# Fitting a nanobody to a DUF5615 protein

The surface in question lies on a DUF5615 domain-containing protein from a Verrucomicrobiota bacterium. It combines a helix near the N-terminus with several beta strands, and it is rich in aromatic and aliphatic side chains. Our binder is a nanobody, with binding loops CDR1, CDR2 and CDR3.

Target sequence: MVESAKFFGALNAEEAAQISKRHNVTWVIAYDADRLARNSAPILEHPVSPNAFCYLLDRRPSEVPPFLRLMAQTGRFKLFRALNP

Starting nanobody: QVQLVETGGGLVQAGGSLRLSCAASGNTFSKLAFGWYRQAPGKQRELVAAITVGGIALYADSVQGRFTISRDNAKNAVYLQMNSLTPEDTAVYFCNALESLGGSGLVYREYWGQGTQVTVSS

The predicted pose of the binder on its target:
């Protein structure tokens, strides 16, 4: 839980990419960034920034960094392949 | 460890329908997300449909409106209903299962079935 909260609450792409590589993440499933932020904040012991990675994934999925590739979406739900260079 | 077995493949005429089944055993079925992929000869394996732990379905553009993924937690099974089939749907279809870190959206382990052949004749 802590590592996933750090991933969705990350403030830069390098932090998120290192978590993905460290845990051999193969896919990322993202939706409802406000819910992700709300669930992550108690684990992180601080509020999640509106600039956090969960908002990028949810609201601007075409702008994700190159370690992710958007593979499918329906409504708010996004599925990314993790490429872990 | 999760084991996946696909059934329901076969030969069907264009415009016809098939229903694929994926039986899952091993880990708790209700905690897994699932997907259907296909691979035609000489092509890369591609995502066809996925279904989350909570039952939200996703589809590739090429099958949207024709295929339906569903899950039955009581039967430990995932289904792919395929309607309006064309010869371009001919492929081996694979079921996979996704295991996440702490029930999050971060998938770290995939399990694959052996596949079932679907052939659509013109």
């Amino acid at each position: 839980m802590v590592e996933s909260a750090k991933f969705f609450g990350a403030l830069n792409a390098e932090e998120a990419a290192q978590i993905s590589k460290r845990h051999n993440v193969t896919w990322v499933i993202a939706y409802d960034a406000d819910r992700l932020a709300r669930n992550s904040a108690p684990i992180l012991e601080h509020p999640v920034s509106p600039n956090a990675f969960c908002y990028l994934l949810d609201r601007r999925p075409s702008e994700v960094p190159p370690f992710l590739r958007l593979m499918a979406q329906t409504g708010r739900f996004k599925l990314f392949r993790a490429l872990n260079p | 460890q999760v084991q996946l077995v696909e059934t329901g493949g076969g030969l069907v005429q264009a415009g016809g329908s098939l229903r694929l089944s994926c039986a899952a055993s091993g880990n708790t079925f209700s905690k897994l997300a699932f997907g259907w992929y296909r691979q035609a000869p000489g092509k890369q394996r591609e995502l066809v449909a996925a279904i989350t732990v909570g039952g939200i379905a996703l589809y590739a553009d090429s099958v949207q409106g024709r295929f339906t993924i569903s899950r039955d937690n009581a039967k430990n099974a995932v289904y792919l209903q395929m309607n309006s089939l064309t010869p371009e749907d001919t492929a081996v279809y694979f079921c996979n299962a996704l295991e996440s870190l702490g029930g999050s959206g971060l998938v770290y382990r995939e399990y694959w079935g052996q596949g079932t052949q679907v052939t659509v004749s013109s």

Numbering is sequential along each chain, not by an antibody scheme. Each round mutates the nanobody and compares it with the best design so far. All structures and binding effects here are computed and would need testing in the lab.

## Round 1: L98F and L106N

In CDR3, Leu98 rests on the target's Trp27, while Leu106 fills a patch formed by target Ser4, Phe7, Phe8 and Val28. Predicted binding is sharply reduced, and no reliable pose emerges. Polar asparagine may suit that greasy patch poorly, though the bulkier Phe98 could also be responsible.

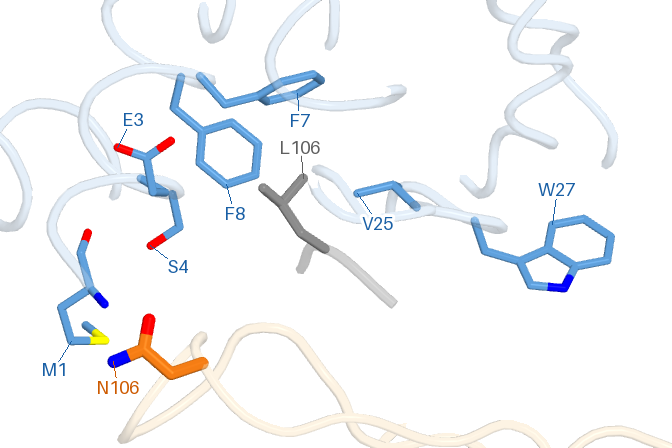
L106N on the earlier pose near target Ser4, Phe7 and Phe8, with the old side chain gray, the new one orange and the target blue. The close-ups each come from a single predicted structure, whose polar contacts are dashed; the text follows the consensus of the predictions, so the two can differ.

## Round 2: Y108D

Tyr108 in CDR3 only grazes the target from His23 to Thr26. With aspartate, predicted binding is improved, and we keep the mutation. Asp108 also makes little contact, although the binder's Leu106 now reaches target Val25. The contacts offer no clear explanation.

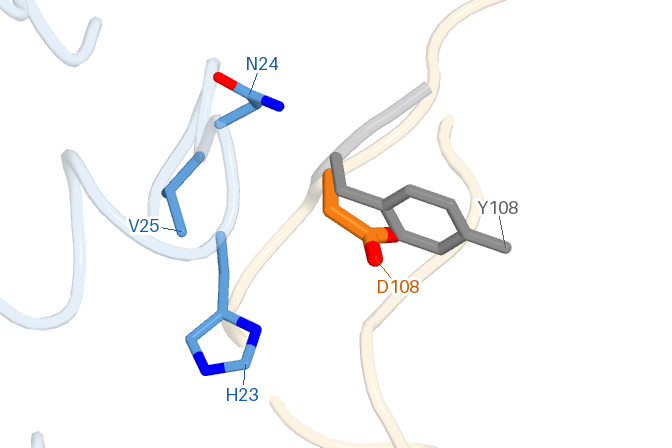
Y108D beside target His23, Asn24 and Val25.

## Round 3: V107G and D108Y

Val107 forms backbone hydrogen bonds with target Thr26 and Trp27 and leans on Trp27 and Ile29. Asp108 sits at the margin. Together these mutations greatly reduce predicted binding, leaving no dependable pose. Glycine probably loosens the backbone pairing, but restoring Tyr108 also undoes the previous gain.

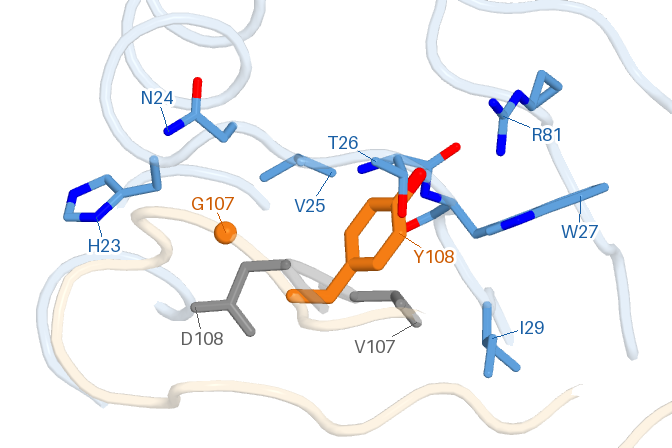
V107G and D108Y on the earlier pose, near target His23 through Trp27 and Ile29.

## Round 4: L58I and L106H

Leu58 in CDR2 touches target Ala72, Thr74 and Phe77, and Leu106 occupies the Phe7 and Phe8 patch. Predicted binding is much reduced, again without a trustworthy pose. Both polar replacements for Leu106 have fared badly, suggesting a preference for hydrocarbon, though neither was tested alone.

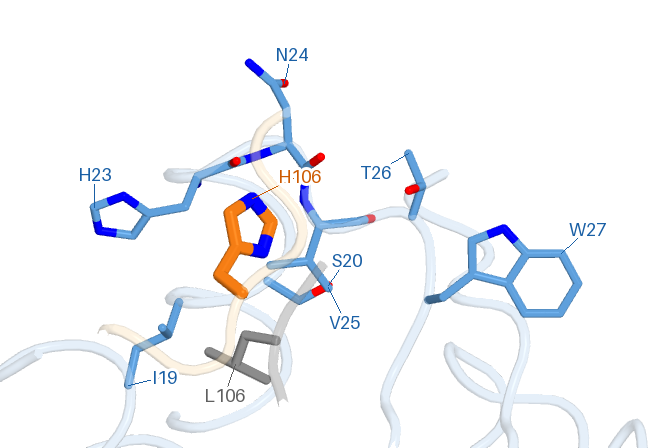
L106H on the earlier pose, near target His23, Val25 and Trp27.

## Round 5: A57P and S104D

Ala57 in CDR2 brushes target Thr74, and Ser104 in CDR3 brushes target Ser4. The pair improves predicted binding and joins the best design so far. Asp104 hydrogen-bonds to Ser4 and lies against target Phe8. Pro57 makes little contact but may stiffen CDR2. Either could account for the gain.

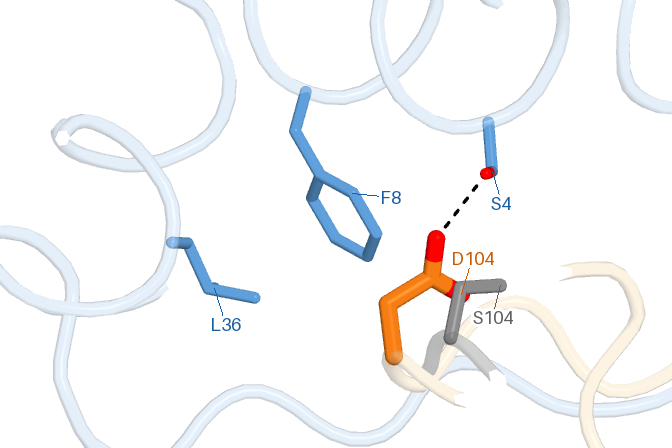
S104D with target Ser4, Phe8 and Leu36.

## Round 6: A33L and G102S

Ala33 in CDR1 is just within reach of target Ile29, as is Gly102 in CDR3 of target Met1 and Ser4. Predicted binding is reduced. Leu33 meets Ile29 and target Phe77, while Ser102 adds little. The binder's Ala50 loses Phe77 and its Thr52 loses target Tyr31, so leucine may be displacing its neighbors.

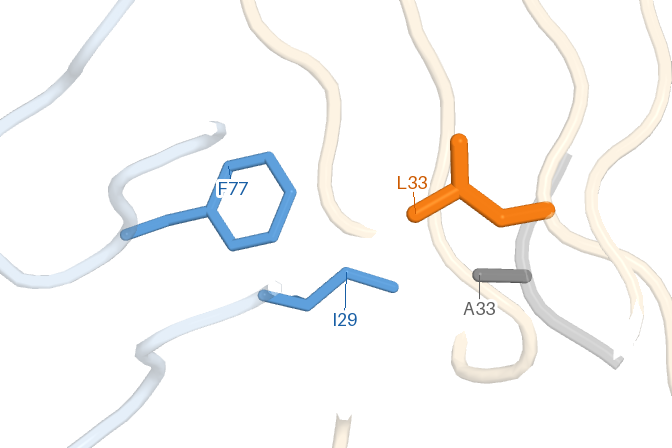
A33L next to target Ile29 and Phe77.

## Round 7: L58F and G105L

Leu58 lies against target Ala72, Gln73, Thr74 and Phe77. Gly105 makes a backbone hydrogen bond to target Ile29. Predicted binding is improved, and both mutations carry forward.

The pose shifts. Phe58 keeps leucine's partners and adds target Ile29, Lys78 and Leu79. CDR3 slides by one residue: Leu105 takes over the Phe7 and Phe8 patch, Asp104 bonds to the Ile29 backbone, and Leu106 pairs with target Thr26 and Trp27. Broader hydrophobic burial is a plausible cause, but the two mutations cannot be separated.

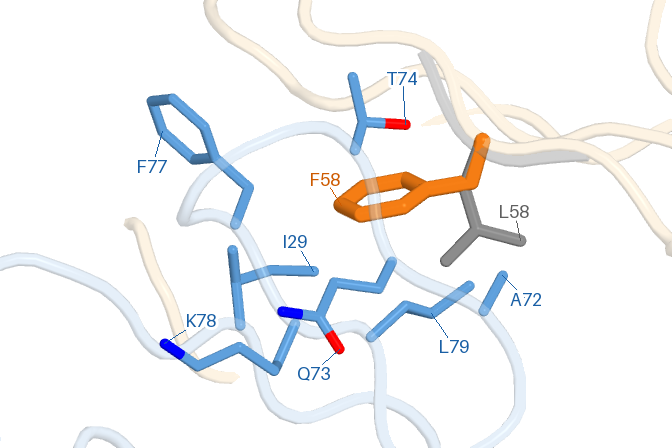
L58F with target Ile29, Phe77 and Leu79, showing the old binder laid onto the new pose.

## Round 8: G103D

Gly103 in CDR3 has no lasting contact with the target. Predicted binding is essentially unchanged, so the glycine stays. Asp103 finds no partner either, probably facing solvent, and the binder's Gly102 loses a backbone hydrogen bond to target Ser4 at no evident cost.

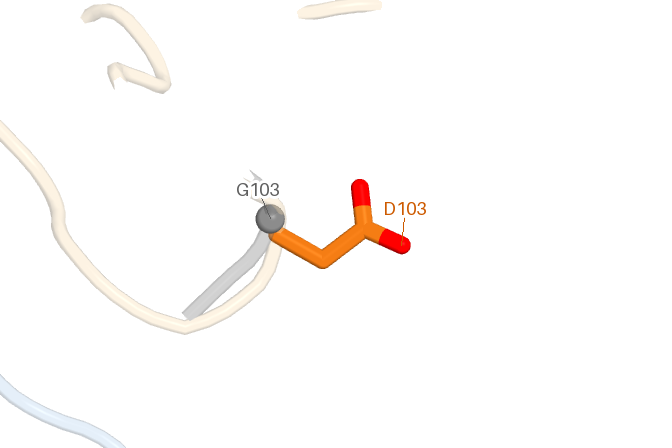
G103D, with no target residue close enough to draw.

## Round 9: A50L and Y59W

In CDR2, Ala50 touches target Trp27 and Tyr59 skims target Ala72. These larger side chains leave predicted binding about the same and are not kept. Leu50 adds target Leu79, while Trp59 stays peripheral. The binder's Leu98 loses target Thr26 and Trp27, so gains and losses may cancel.

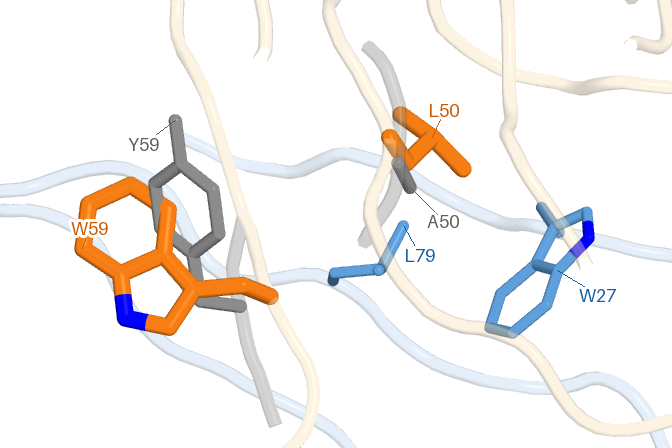
A50L and Y59W, with target Trp27 and Leu79.

## Round 10: D104S

Asp104 sits against target Phe8 and Ile29 and hydrogen-bonds to the Ile29 backbone. Returning to serine reduces predicted binding steeply. The pose moves, Ser104 merely grazes target Ser4, and the Ile29 bond passes to the binder's Leu105. Serine has the same backbone, so the aspartate side chain likely helps hold the loop in register.

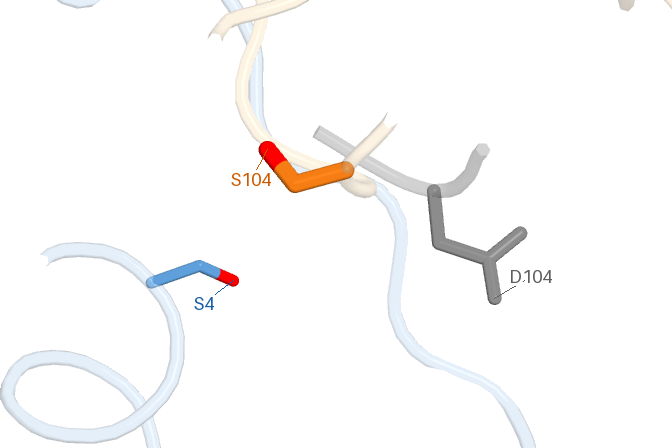
D104S near target Ser4, with the old binder laid onto the new pose.

## Round 11: P57I

The backbone of Pro57 hydrogen-bonds to target Thr74. Predicted binding is reduced with isoleucine. That bond disappears, along with the contact between the binder's Ile56 and Thr74. Proline's ring may hold this stretch of CDR2 in a suitable shape.

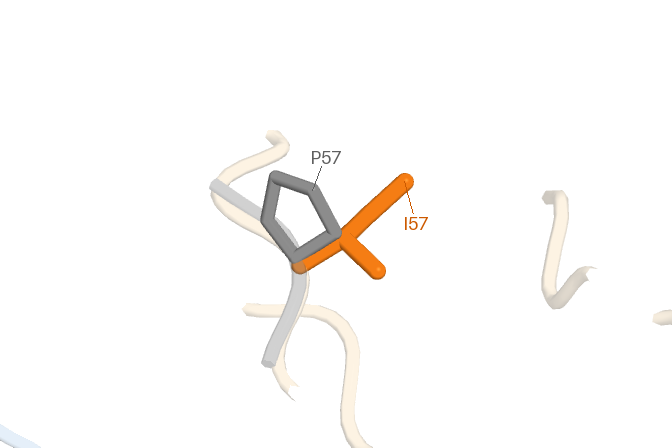
P57I, with no target residue near enough to show.

## Round 12: Y59L

Tyr59 has only its glancing contact with target Ala72. Leucine makes no real difference to predicted binding, and we retain tyrosine. Leu59 is just as marginal, which, like the tryptophan result, suggests a tolerant position.

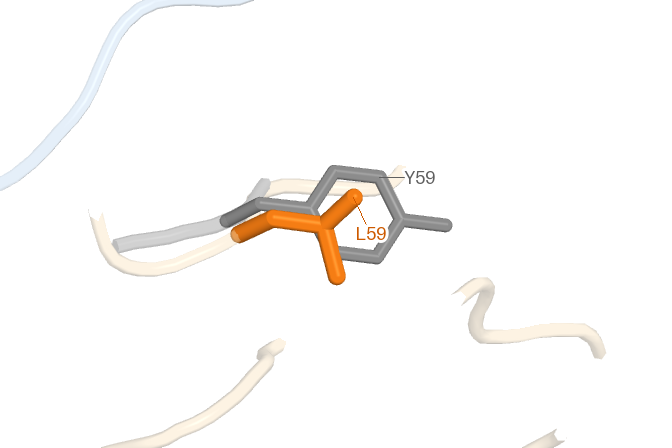
Y59L, with no target residue in drawing range.

## Round 13: D104E and D108A

Asp104 contacts target Phe8 and Ile29, while Asp108 now rests on target Thr26. Predicted binding is reduced. Glu104 hardly reaches Ile29, and Ala108 touches target Val25 instead. Glutamate keeps the charge but may be too long, although the loss of Asp108 could matter too.

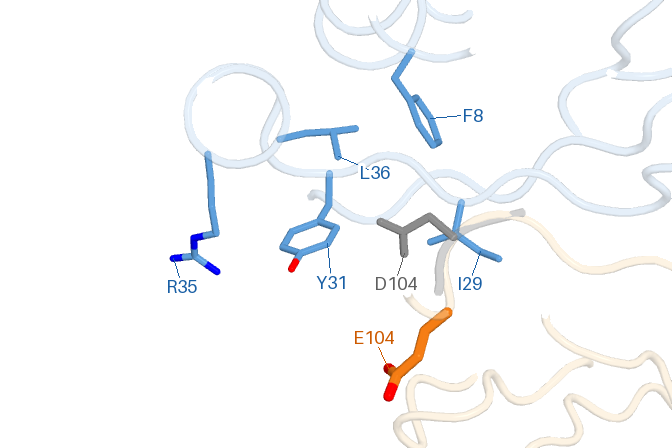
D104E among target Phe8, Ile29, Tyr31 and Arg35.

## Round 14: I56P and D104E

Ile56 in CDR2 covers target Thr74 and Phe77, and Asp104 holds its place at target Phe8 and Ile29. The result is a large reduction in predicted binding. In a shifted pose, Pro56 only brushes target Tyr31 and the binder's Pro57 loses its Thr74 bond. Glu104 gains a salt bridge to target Arg35, which apparently cannot offset the disruption from the pair.

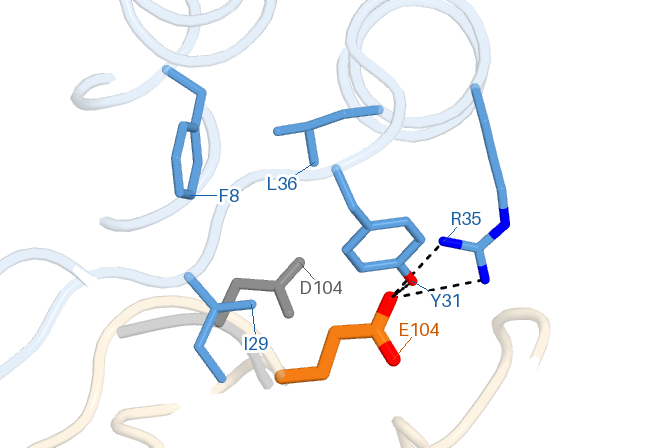
D104E with target Phe8, Ile29 and Arg35.

## Round 15: A50S and D108T

Ala50 lies on target Trp27 and Asp108 on target Thr26. Predicted binding is heavily reduced. The pose changes, Ser50 has no stable contact, Thr108 moves to target Val25, and CDR2 loses contacts with target Ile29 and Thr74. Position 50 may need a nonpolar group, but the threonine could share the blame.

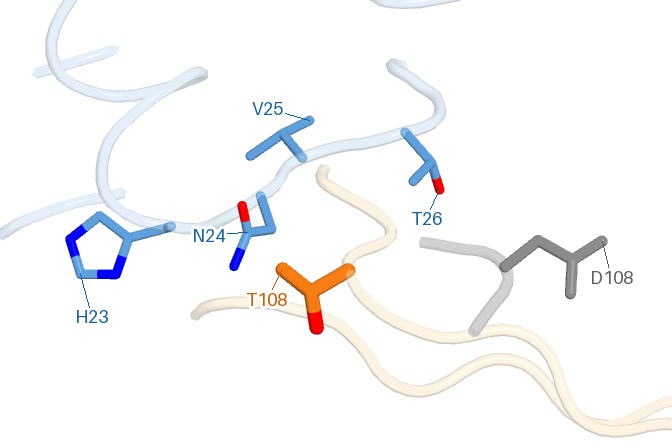
D108T near target His23 through Thr26, with the old binder laid onto the new pose.

## Round 16: F34L

Phe34 in CDR1 makes only slight contact with target Trp27. Swapping in leucine reduces predicted binding. Leu34 has no consistent target partner, while the binder's Ala50 loses Trp27 and its Leu98 loses target Thr26. The ring may support those residues from within the nanobody.

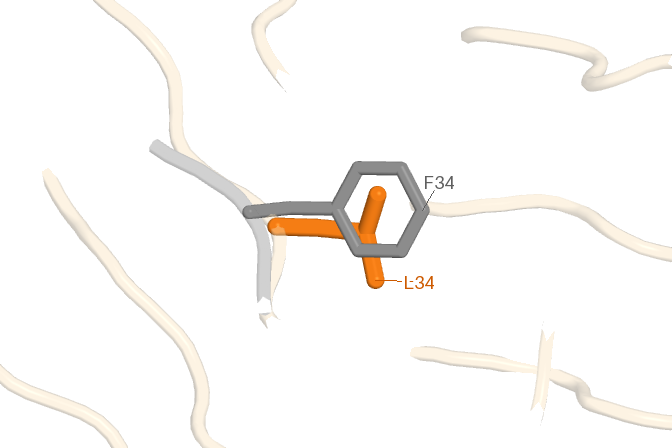
F34L, with no target residue close enough to appear.

## Round 17: T52Y and L105Y

Thr52 in CDR2 touches target Ile29, and Leu105 nestles among target Ser4, Phe7, Phe8, Val25 and Val28. With two tyrosines, predicted binding is greatly reduced. Tyr52 keeps Ile29. Tyr105 turns toward target Ile29, Tyr31 and Leu36, hydrogen-bonding to Tyr31, and the binder's Leu106 returns to the Phe7 patch. Tyrosine may be too large for that site, though Tyr52 could also disturb the fit.

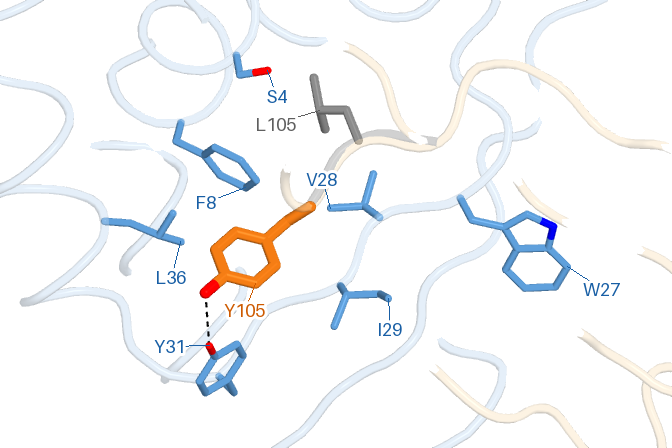
L105Y with target Phe8, Ile29, Tyr31 and Leu36.

## The final design

The best design overall comes from round 7 and carries A57P, L58F, S104D, G105L and Y108D. Its predicted binding is much improved over the start, with moderate confidence in the modelled interface.

Final nanobody: QVQLVETGGGLVQAGGSLRLSCAASGNTFSKLAFGWYRQAPGKQRELVAAITVGGIPFYADSVQGRFTISRDNAKNAVYLQMNSLTPEDTAVYFCNALESLGGDLLVDREYWGQGTQVTVSS

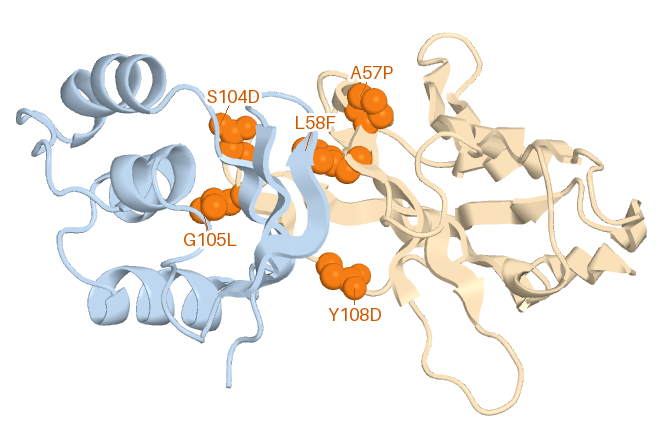
The final complex, with the target pale blue, the binder pale orange and the mutated side chains as orange spheres.

## What this target wants

The predictions favor hydrophobic cover at two sites: the binder's Leu105 in the patch around target Phe7 and Phe8, and its Phe58 and Ile56 around target Thr74 and Phe77. Between them, the backbones of binder Asp104 and Leu106 bond to the target strand from Thr26 to Ile29, while nonpolar Ala50 and Leu98 cover target Trp27.

Single mutations support aspartate at binder position 104, proline at 57, phenylalanine at 34, and aspartate over tyrosine at 108. Positions 59 and 103 appear tolerant.

The predictions argue against shortening or lengthening Asp104. More tentatively, since these changes came in pairs, they disfavor polar or oversized replacements for the leucine in the Phe7 patch, serine at 50, proline at 56 and glycine in the strand-pairing segment of CDR3.